Designing a nanobody against an ascorbate-specific EIIA protein

The target is the ascorbate-specific PTS system EIIA component from Bacilli, or possibly one domain of it. The binder is a nanobody, and both chains are numbered sequentially, without an antibody numbering scheme.

Target sequence: MLREQLQGNCQFLPMAETWQQAIETAAQPLLQKGIIQPSYIQAMIQNVIDNGNYIIILPKIAMPHARPELGSNGVGISFMKLEQPVLFPKEEPVEQFFVLASDSPDGHLELMADLAEILSDVDLYEMLLNIQTEEALLALVEE

Starting nanobody: DVQLQASGGGSVQAGGSLRLSCVASQNIDDMFLMGWYRQVPGSQRERVALILGGDIILAGSVEGRFTISRDNAKNSIYLQMNNLKPEDSAVYYCRALKRGSYWGQGTQVTVSS

This is the structural model for those sequences.
């Protein structure tokens, strides 16, 4: 359930210095809860370097992730919104981050597909662009 | 914007096969998600087969019968549907997620017993 996964894992910040820093910062709630290891953060950054910006799934929204064996101990989602977008390679702006962690390859794929399908709802996407608080986000992603 | 054209639907008897094609107007190498959904009238679209970051998800009801593949040189994905059953009858839609969500027009698959 997205609501339970996101509760206590949301951040609203003015900016990030680089896209690498944005991913690292977005992942902090999962790191602090022991869901991921520091190696998972490095793996997510390396994934963008190696495979490009495909994690930018919708305008201004990215879904950073990596293979679970590279440092994920559990299942979790964290969210971060920046007031100022940060630029990813090729000058692509991103302001919202849904960091995904899973403890198995199959669970990883299902979580990505489920979240992508929810975020692709036109009404939800437009409301998501304007949220300012965790409470507002949780209300949008009801189970 | 990505434009998607689906084709290959038709009528077939149970146990038969069909191959669906979806051609994208852009390079598909960097798409986050590409795949097939289907819809029976009065129901929501349901996931059939997806490619995400190079990995494949199949709906449980089609495992062992359907195969999804891609041809990057032709900007296309395919759904090979074998051992078709009447419950596979639906409109099949292809979808791509690349900085936006895009749907092709559906192609009807009808399986008679």
């Amino acid at each position: 359930m997205l609501r339970e996964q996101l509760q206590g894992n949301c951040q609203f910040l003015p900016m990030a210095e680089t896209w690498q820093q944005a991913i690292e910062t977005a992942a902090q709630p999962l790191l602090q809860k022991g869901i991921i290891q520091p190696s998972y953060i490095q793996a997510m950054i390396q994934n963008v370097i190696d495979n490009g910006n495909y994690i930018i799934i919708l305008p201004k929204i990215a879904m950073p992730h990596a293979r679970p064996e590279l440092g994920s101990n559990g299942v979790g989602i964290s969210f971060m919104k920046l007031e100022q977008p940060v630029l990813f390679p090729k000058e692509e702006p991103v302001e919202q981050f849904f960091v995904l962690a899973s403890d198995s390859p199959d669970g990883h794929l299902e979580l990505m597909a489920d979240l992508a399908e929810i975020l692709s709802d036109v009404d939800l996407y437009e409301m998501l662009l304007n949220i300012q608080t965790e409470e507002a986000l949780l209300a949008l992603v009801e189970e | 914007d990505v434009q998607l054209q689906a084709s290959g639907g038709g009528s077939v008897q149970a146990g038969g096969s069909l191959r669906l094609s979806c051609v994208a107007s852009q390079n598909i190498d960097d798409m986050f998600l590409m795949g097939w959904y289907r819809q029976v009238p009065g129901s929501q679209r349901e996931r059939v087969a997806l490619i995400l970051g190079g990995d494949i998800i199949l709906a449980g009801s089609v495992e062992g019968r359907f195969t999804i593949s891609r041809d990057n040189a032709k900007n296309s994905i395919y759904l090979q549907m074998n051992n078709l059953k009447p419950e596979d009858s639906a409109v099949y839609y292809c979808r791509a997620l690349k900085r936006g969500s895009y749907w092709g027009q559906g192609t009807q698959v009808t399986v008679s017993s």

The starting design rests all three CDRs on the target. In CDR1, F32 lies against target Y54, I57, M63, M112 and A116. CDR2 covers a target helix at L109, M112 and A113, while framework R47 forms salt bridges with that helix's E110, D114 and E117. In CDR3, R99 and G100 make backbone hydrogen bonds to target I57.

Every structure here, and every gain, loss or tie, comes from computation rather than measurement. Each design mutates the template, meaning the best design so far, and is compared with it. Mutations always refer to the nanobody.

1. What happens with F32L/D55I/R95S, one mutation in each CDR? The modelled interaction gets weaker, and the template stays. F32 loses the ring that lies across a largely hydrophobic target patch, D55 is replaced beside target L109, and R95 can no longer offer its long side chain to target S120. The design has no reliable pose, so the new contacts are unknown and no single mutation can be blamed.

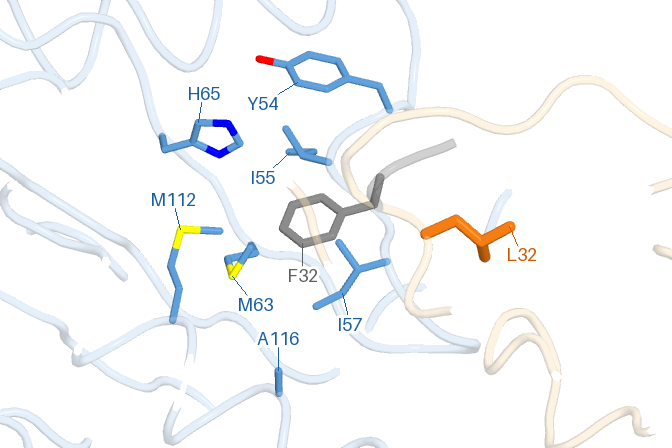
F32L near target Y54, I57, M63, M112 and A116, with the old side chain gray, the new one orange and target residues blue. In every panel, a dashed line is a polar contact in that particular model; the text goes by what most predictions agree on, which may be fewer bonds.

2. How does G100N fare alone in CDR3? It is a predicted loss and is not kept. In the template, G100 bonds backbone to backbone with target I57, whereas the mutant cannot be placed with confidence. Glycine may allow a loop shape that this particular arrangement needs.

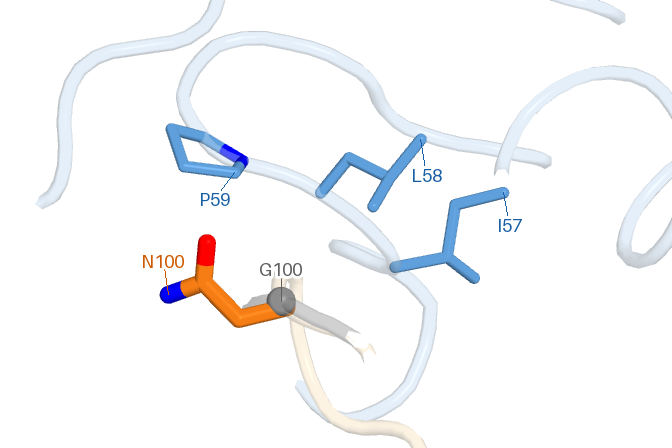
G100N laid onto the template's pose, near target I57, L58 and P59.

3. What if G100N comes with two CDR2 mutations, as G53R/I57L/G100N? This design is superior by the score and becomes the template. Where G53 only grazes target Y54, R53 hydrogen-bonds to the backbone of target I56, and L57 reaches target E110 as well as L109. CDR3 shifts, with R99 and N100 both giving up their backbone bonds to target I57. Since G100N loses alone, the CDR2 pair probably supplies the benefit, though neither member is isolated.

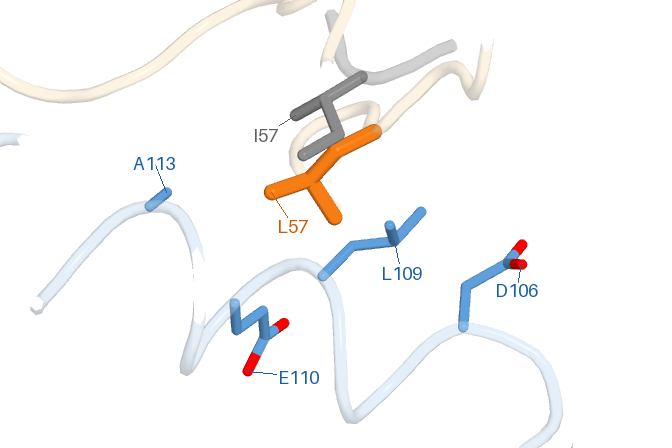
I57L beside target D106, L109, E110 and A113.

4. Does L57R suit a spot next to acidic target residues? It is predicted to diminish binding sharply, so L57 stays. The leucine rests on target L109 and E110, but with arginine no dependable pose emerges. A nonpolar fit against the helix seems to matter more here than a possible salt bridge.

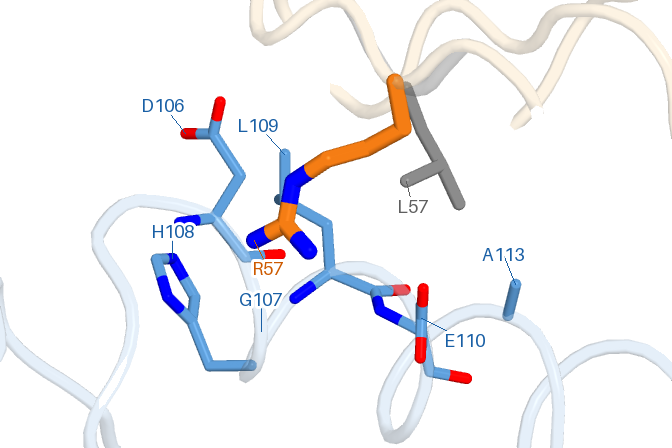
L57R laid onto the template's pose, near target D106, L109, E110 and A113.

5. What does F32W/R95G/R99D do? The score is essentially unchanged, and so is the template. W32 adds a hydrogen bond to the backbone of target I57 and contacts L58, but leaves target M112 and A116. G95 forfeits the arginine's salt bridge to target E117 and hydrogen bond to S120, while position 99 is only loosely engaged either way. Gains and losses may be cancelling.

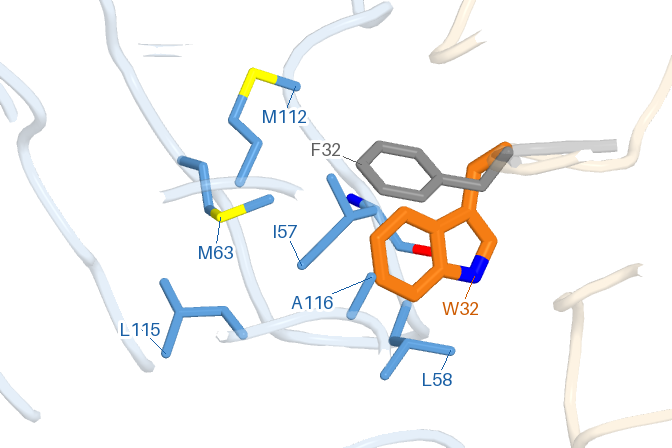
F32W among target I57, L58, M63, M112, L115 and A116.

6. What comes of giving a CDR2 glycine a side chain, with G54I? The modelled interaction gets stronger, and the mutation is carried forward. G54 has no lasting contact, whereas I54 settles against target N51 and Y54. Nearby, R53 also comes to rest on that tyrosine, and L52 on target M112. The branched hydrocarbon apparently covers surface that glycine leaves unused.

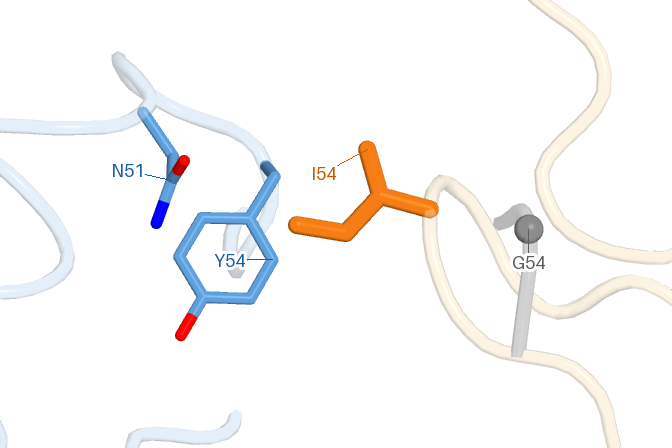
G54I next to target N51 and Y54.

7. How does R99F, a charge exchanged for a ring, turn out in CDR3? It is predicted to boost binding and joins the template. R99 only brushes target P59, S120 and V122, while F99 lies against P59 and Y125. Proline and tyrosine rings are good partners for an aromatic side chain, which likely explains the gain.

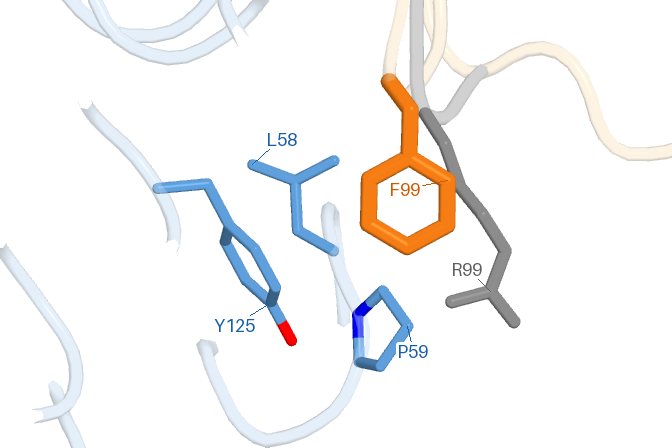
R99F near target L58, P59 and Y125.

8. Where does R53H/L57F/N100L lead? It leads to a large predicted loss and is set aside. H53 still touches target Y54 but lacks the arginine's hydrogen bonds to the backbone of target I56 and I57. F57 keeps target L109 and E110 while losing D106, and position 100 remains marginal. The nanobody's I54 also comes away from both its partners, suggesting that CDR2 as a whole is unseated.

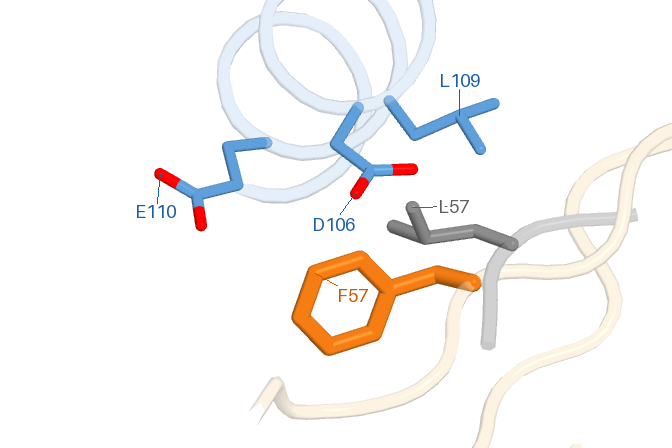
L57F beside target D106, L109 and E110.

9. And L33F/L52M/F99E? This design is far inferior by the score, leaving the template in place. F33 gains contact with target E117, but M52 loses the leucine's contact with target A113. E99 abandons target P59 and Y125 and merely skims S120. Losing the ring that helps in design 7 is a plausible cause, although the other mutations may contribute.

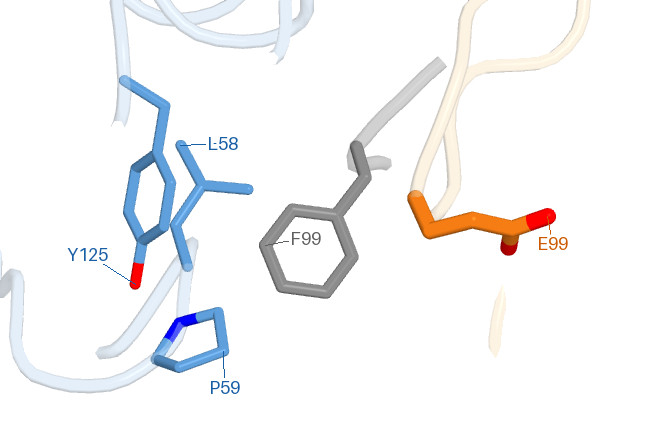
F99E near target L58, P59 and Y125.

10. What follows from L33M/L97S/K98D? The result is a predicted gain, and all three mutations are kept. M33 lies on target A116 and E117, where leucine hardly reaches the helix. S97 gives up the leucine's packing on target E117 and S120, and D98 loses a backbone hydrogen bond to S120, but the nanobody's S101 now bonds backbone to backbone with that serine. Methionine's reach and a resettled CDR3 could both matter.

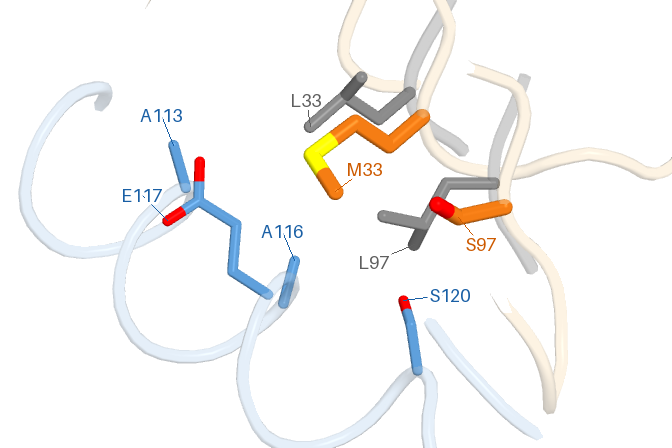
L33M and L97S near target A113, A116, E117 and S120.

11. Does L52I/L58Y in CDR2 make a difference? Yes, the modelled interaction strengthens, giving a new template. I52 holds target M112 and A113 but drops L109, and position 58 makes no persistent contact before or after. Meanwhile R53 gains packing on target I57, and D55 on target M112. The mutated residues' own contacts do not explain the gain, which may come from a change in loop shape.

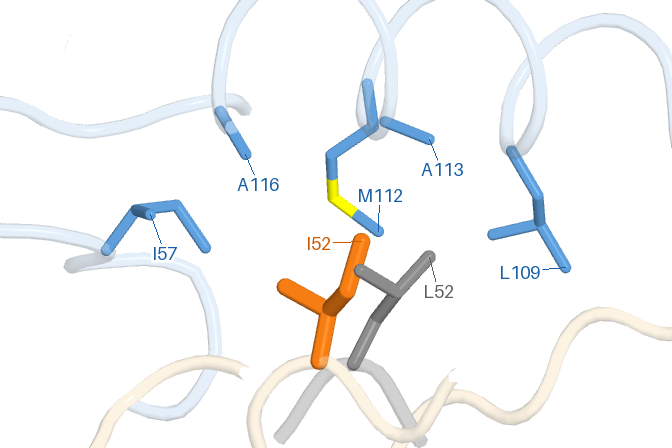
L52I among target I57, L109, M112, A113 and A116.

12. What about the larger nonpolar side chains of D55L/F99W? Predicted binding falls steeply, and neither is adopted. In the template, D55 hydrogen-bonds to target H65, while F99 nestles among target L58, P59, V122 and Y125 and makes backbone bonds to D121 and V122. The mutant yields no trustworthy pose. Leucine cannot supply the side-chain hydrogen bond and tryptophan may be too bulky, but the two effects cannot be separated.

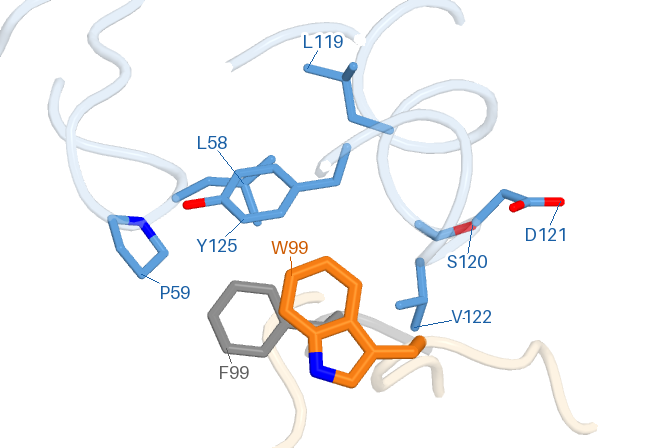
F99W near target L58, P59, D121, V122 and Y125.

13. What is the effect of trimming a side chain with L57A? The design is much inferior by the score, and leucine is retained. A57 still touches target L109 but no longer E110. Over in CDR3, S101 loses its backbone bond to target S120 as S97 gains a hydrogen bond there. Alanine is probably too short, and together with design 4 this points to a need for both size and nonpolar character.

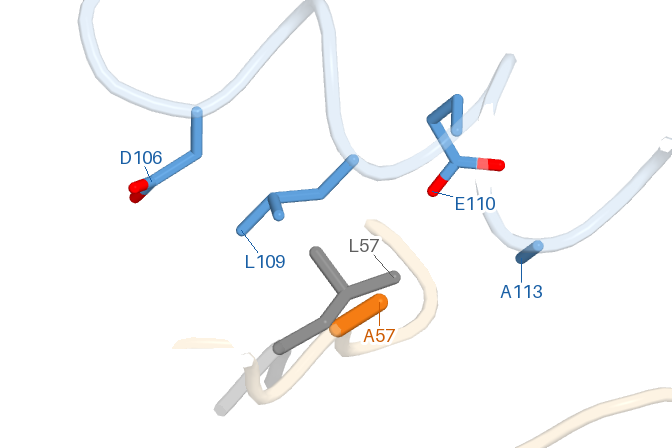
L57A beside target D106, L109, E110 and A113.

14. How do three new charges, D55K/F99R/S101D, play out? The modelled interaction gets much weaker, so the template stands. K55 touches target H65 without the aspartate's hydrogen bond, and loses target M112. R99 makes only glancing contacts in place of the phenylalanine's packing and backbone bonds, and D101 rests on target S120 without the former backbone bond. All three sites lose something, so the cost may be shared.

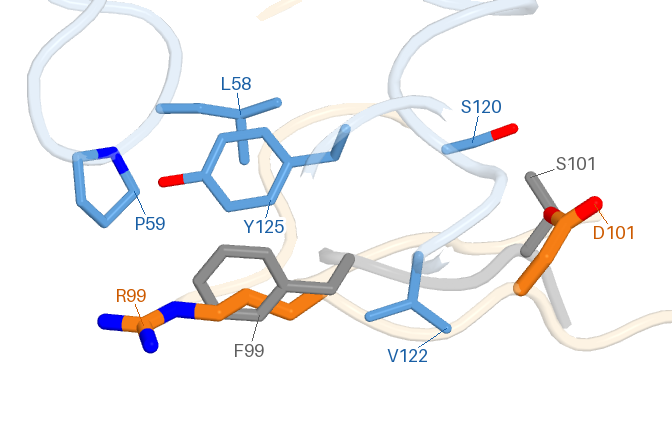
F99R and S101D near target L58, P59, S120, V122 and Y125.

15. What does CDR2 make of L50H/I54S/D55T? These mutations are predicted to diminish binding greatly and are dropped. Position 50 is peripheral with either residue. S54 loses target N51 and scarcely meets Y54, while T55 keeps target M112 but loses H65 and L109. R53 also loses its bond to the backbone of target I56. The result agrees with design 6 on the value of isoleucine at 54, without isolating it.

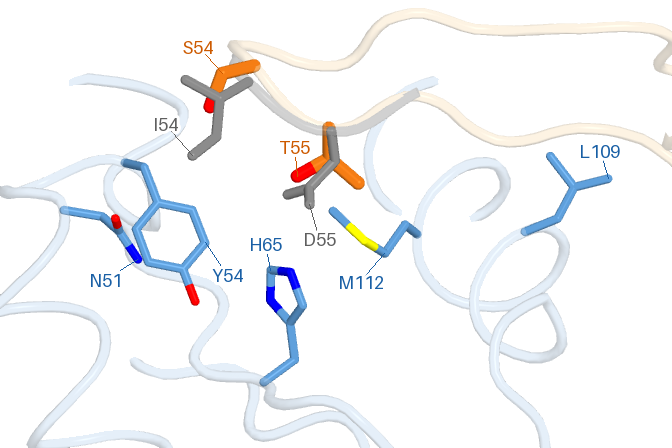
D55T and I54S near target N51, Y54, H65, L109 and M112.

The best overall is design 11, which is far superior to the start by the score and has a confidently predicted interface. It carries L33M/L52I/G53R/G54I/I57L/L58Y/L97S/K98D/R99F/G100N.

Final nanobody: DVQLQASGGGSVQAGGSLRLSCVASQNIDDMFMMGWYRQVPGSQRERVALIIRIDILYAGSVEGRFTISRDNAKNSIYLQMNNLKPEDSAVYYCRASDFNSYWGQGTQVTVSS

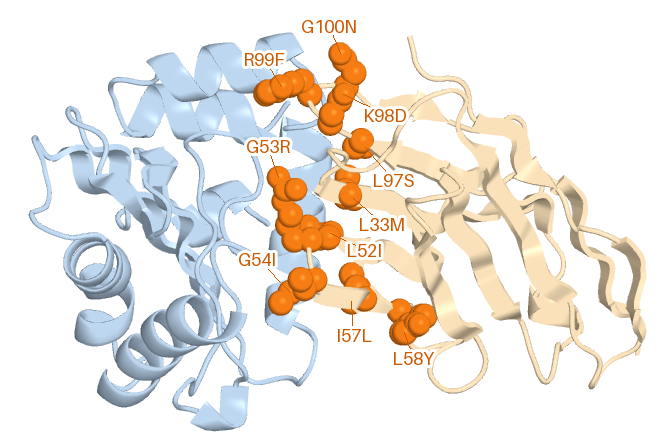
The whole final complex, with the target pale blue, the nanobody pale orange and side chains that differ from the start as orange spheres.

So what does this target want? The predictions favor well-fitted nonpolar side chains at three nanobody positions, each supported by single mutations: isoleucine at 54 against target N51 and Y54, leucine at 57 against target L109 and E110, and phenylalanine at 99 against target P59 and Y125. F32, M33 and I52 extend this packing over target I57, L58, M112, A113 and A116, though their individual worth is less certain.

Polar contacts complete the modelled interface. The nanobody's R53 bonds to the backbone of target I56 and I57, D55 to target H65, and the CDR3 backbone to target S120 through V122. R47 faces the acidic E110, D114 and E117 of the target, with Y37 and R95 also engaging E117, although R47 and Y37 are never varied.

The predictions argue against arginine or alanine at 57 and against trading the ring at 99 for a charge. Replacing D55 also calls for caution, since every design that does so is a predicted loss, though always alongside other mutations.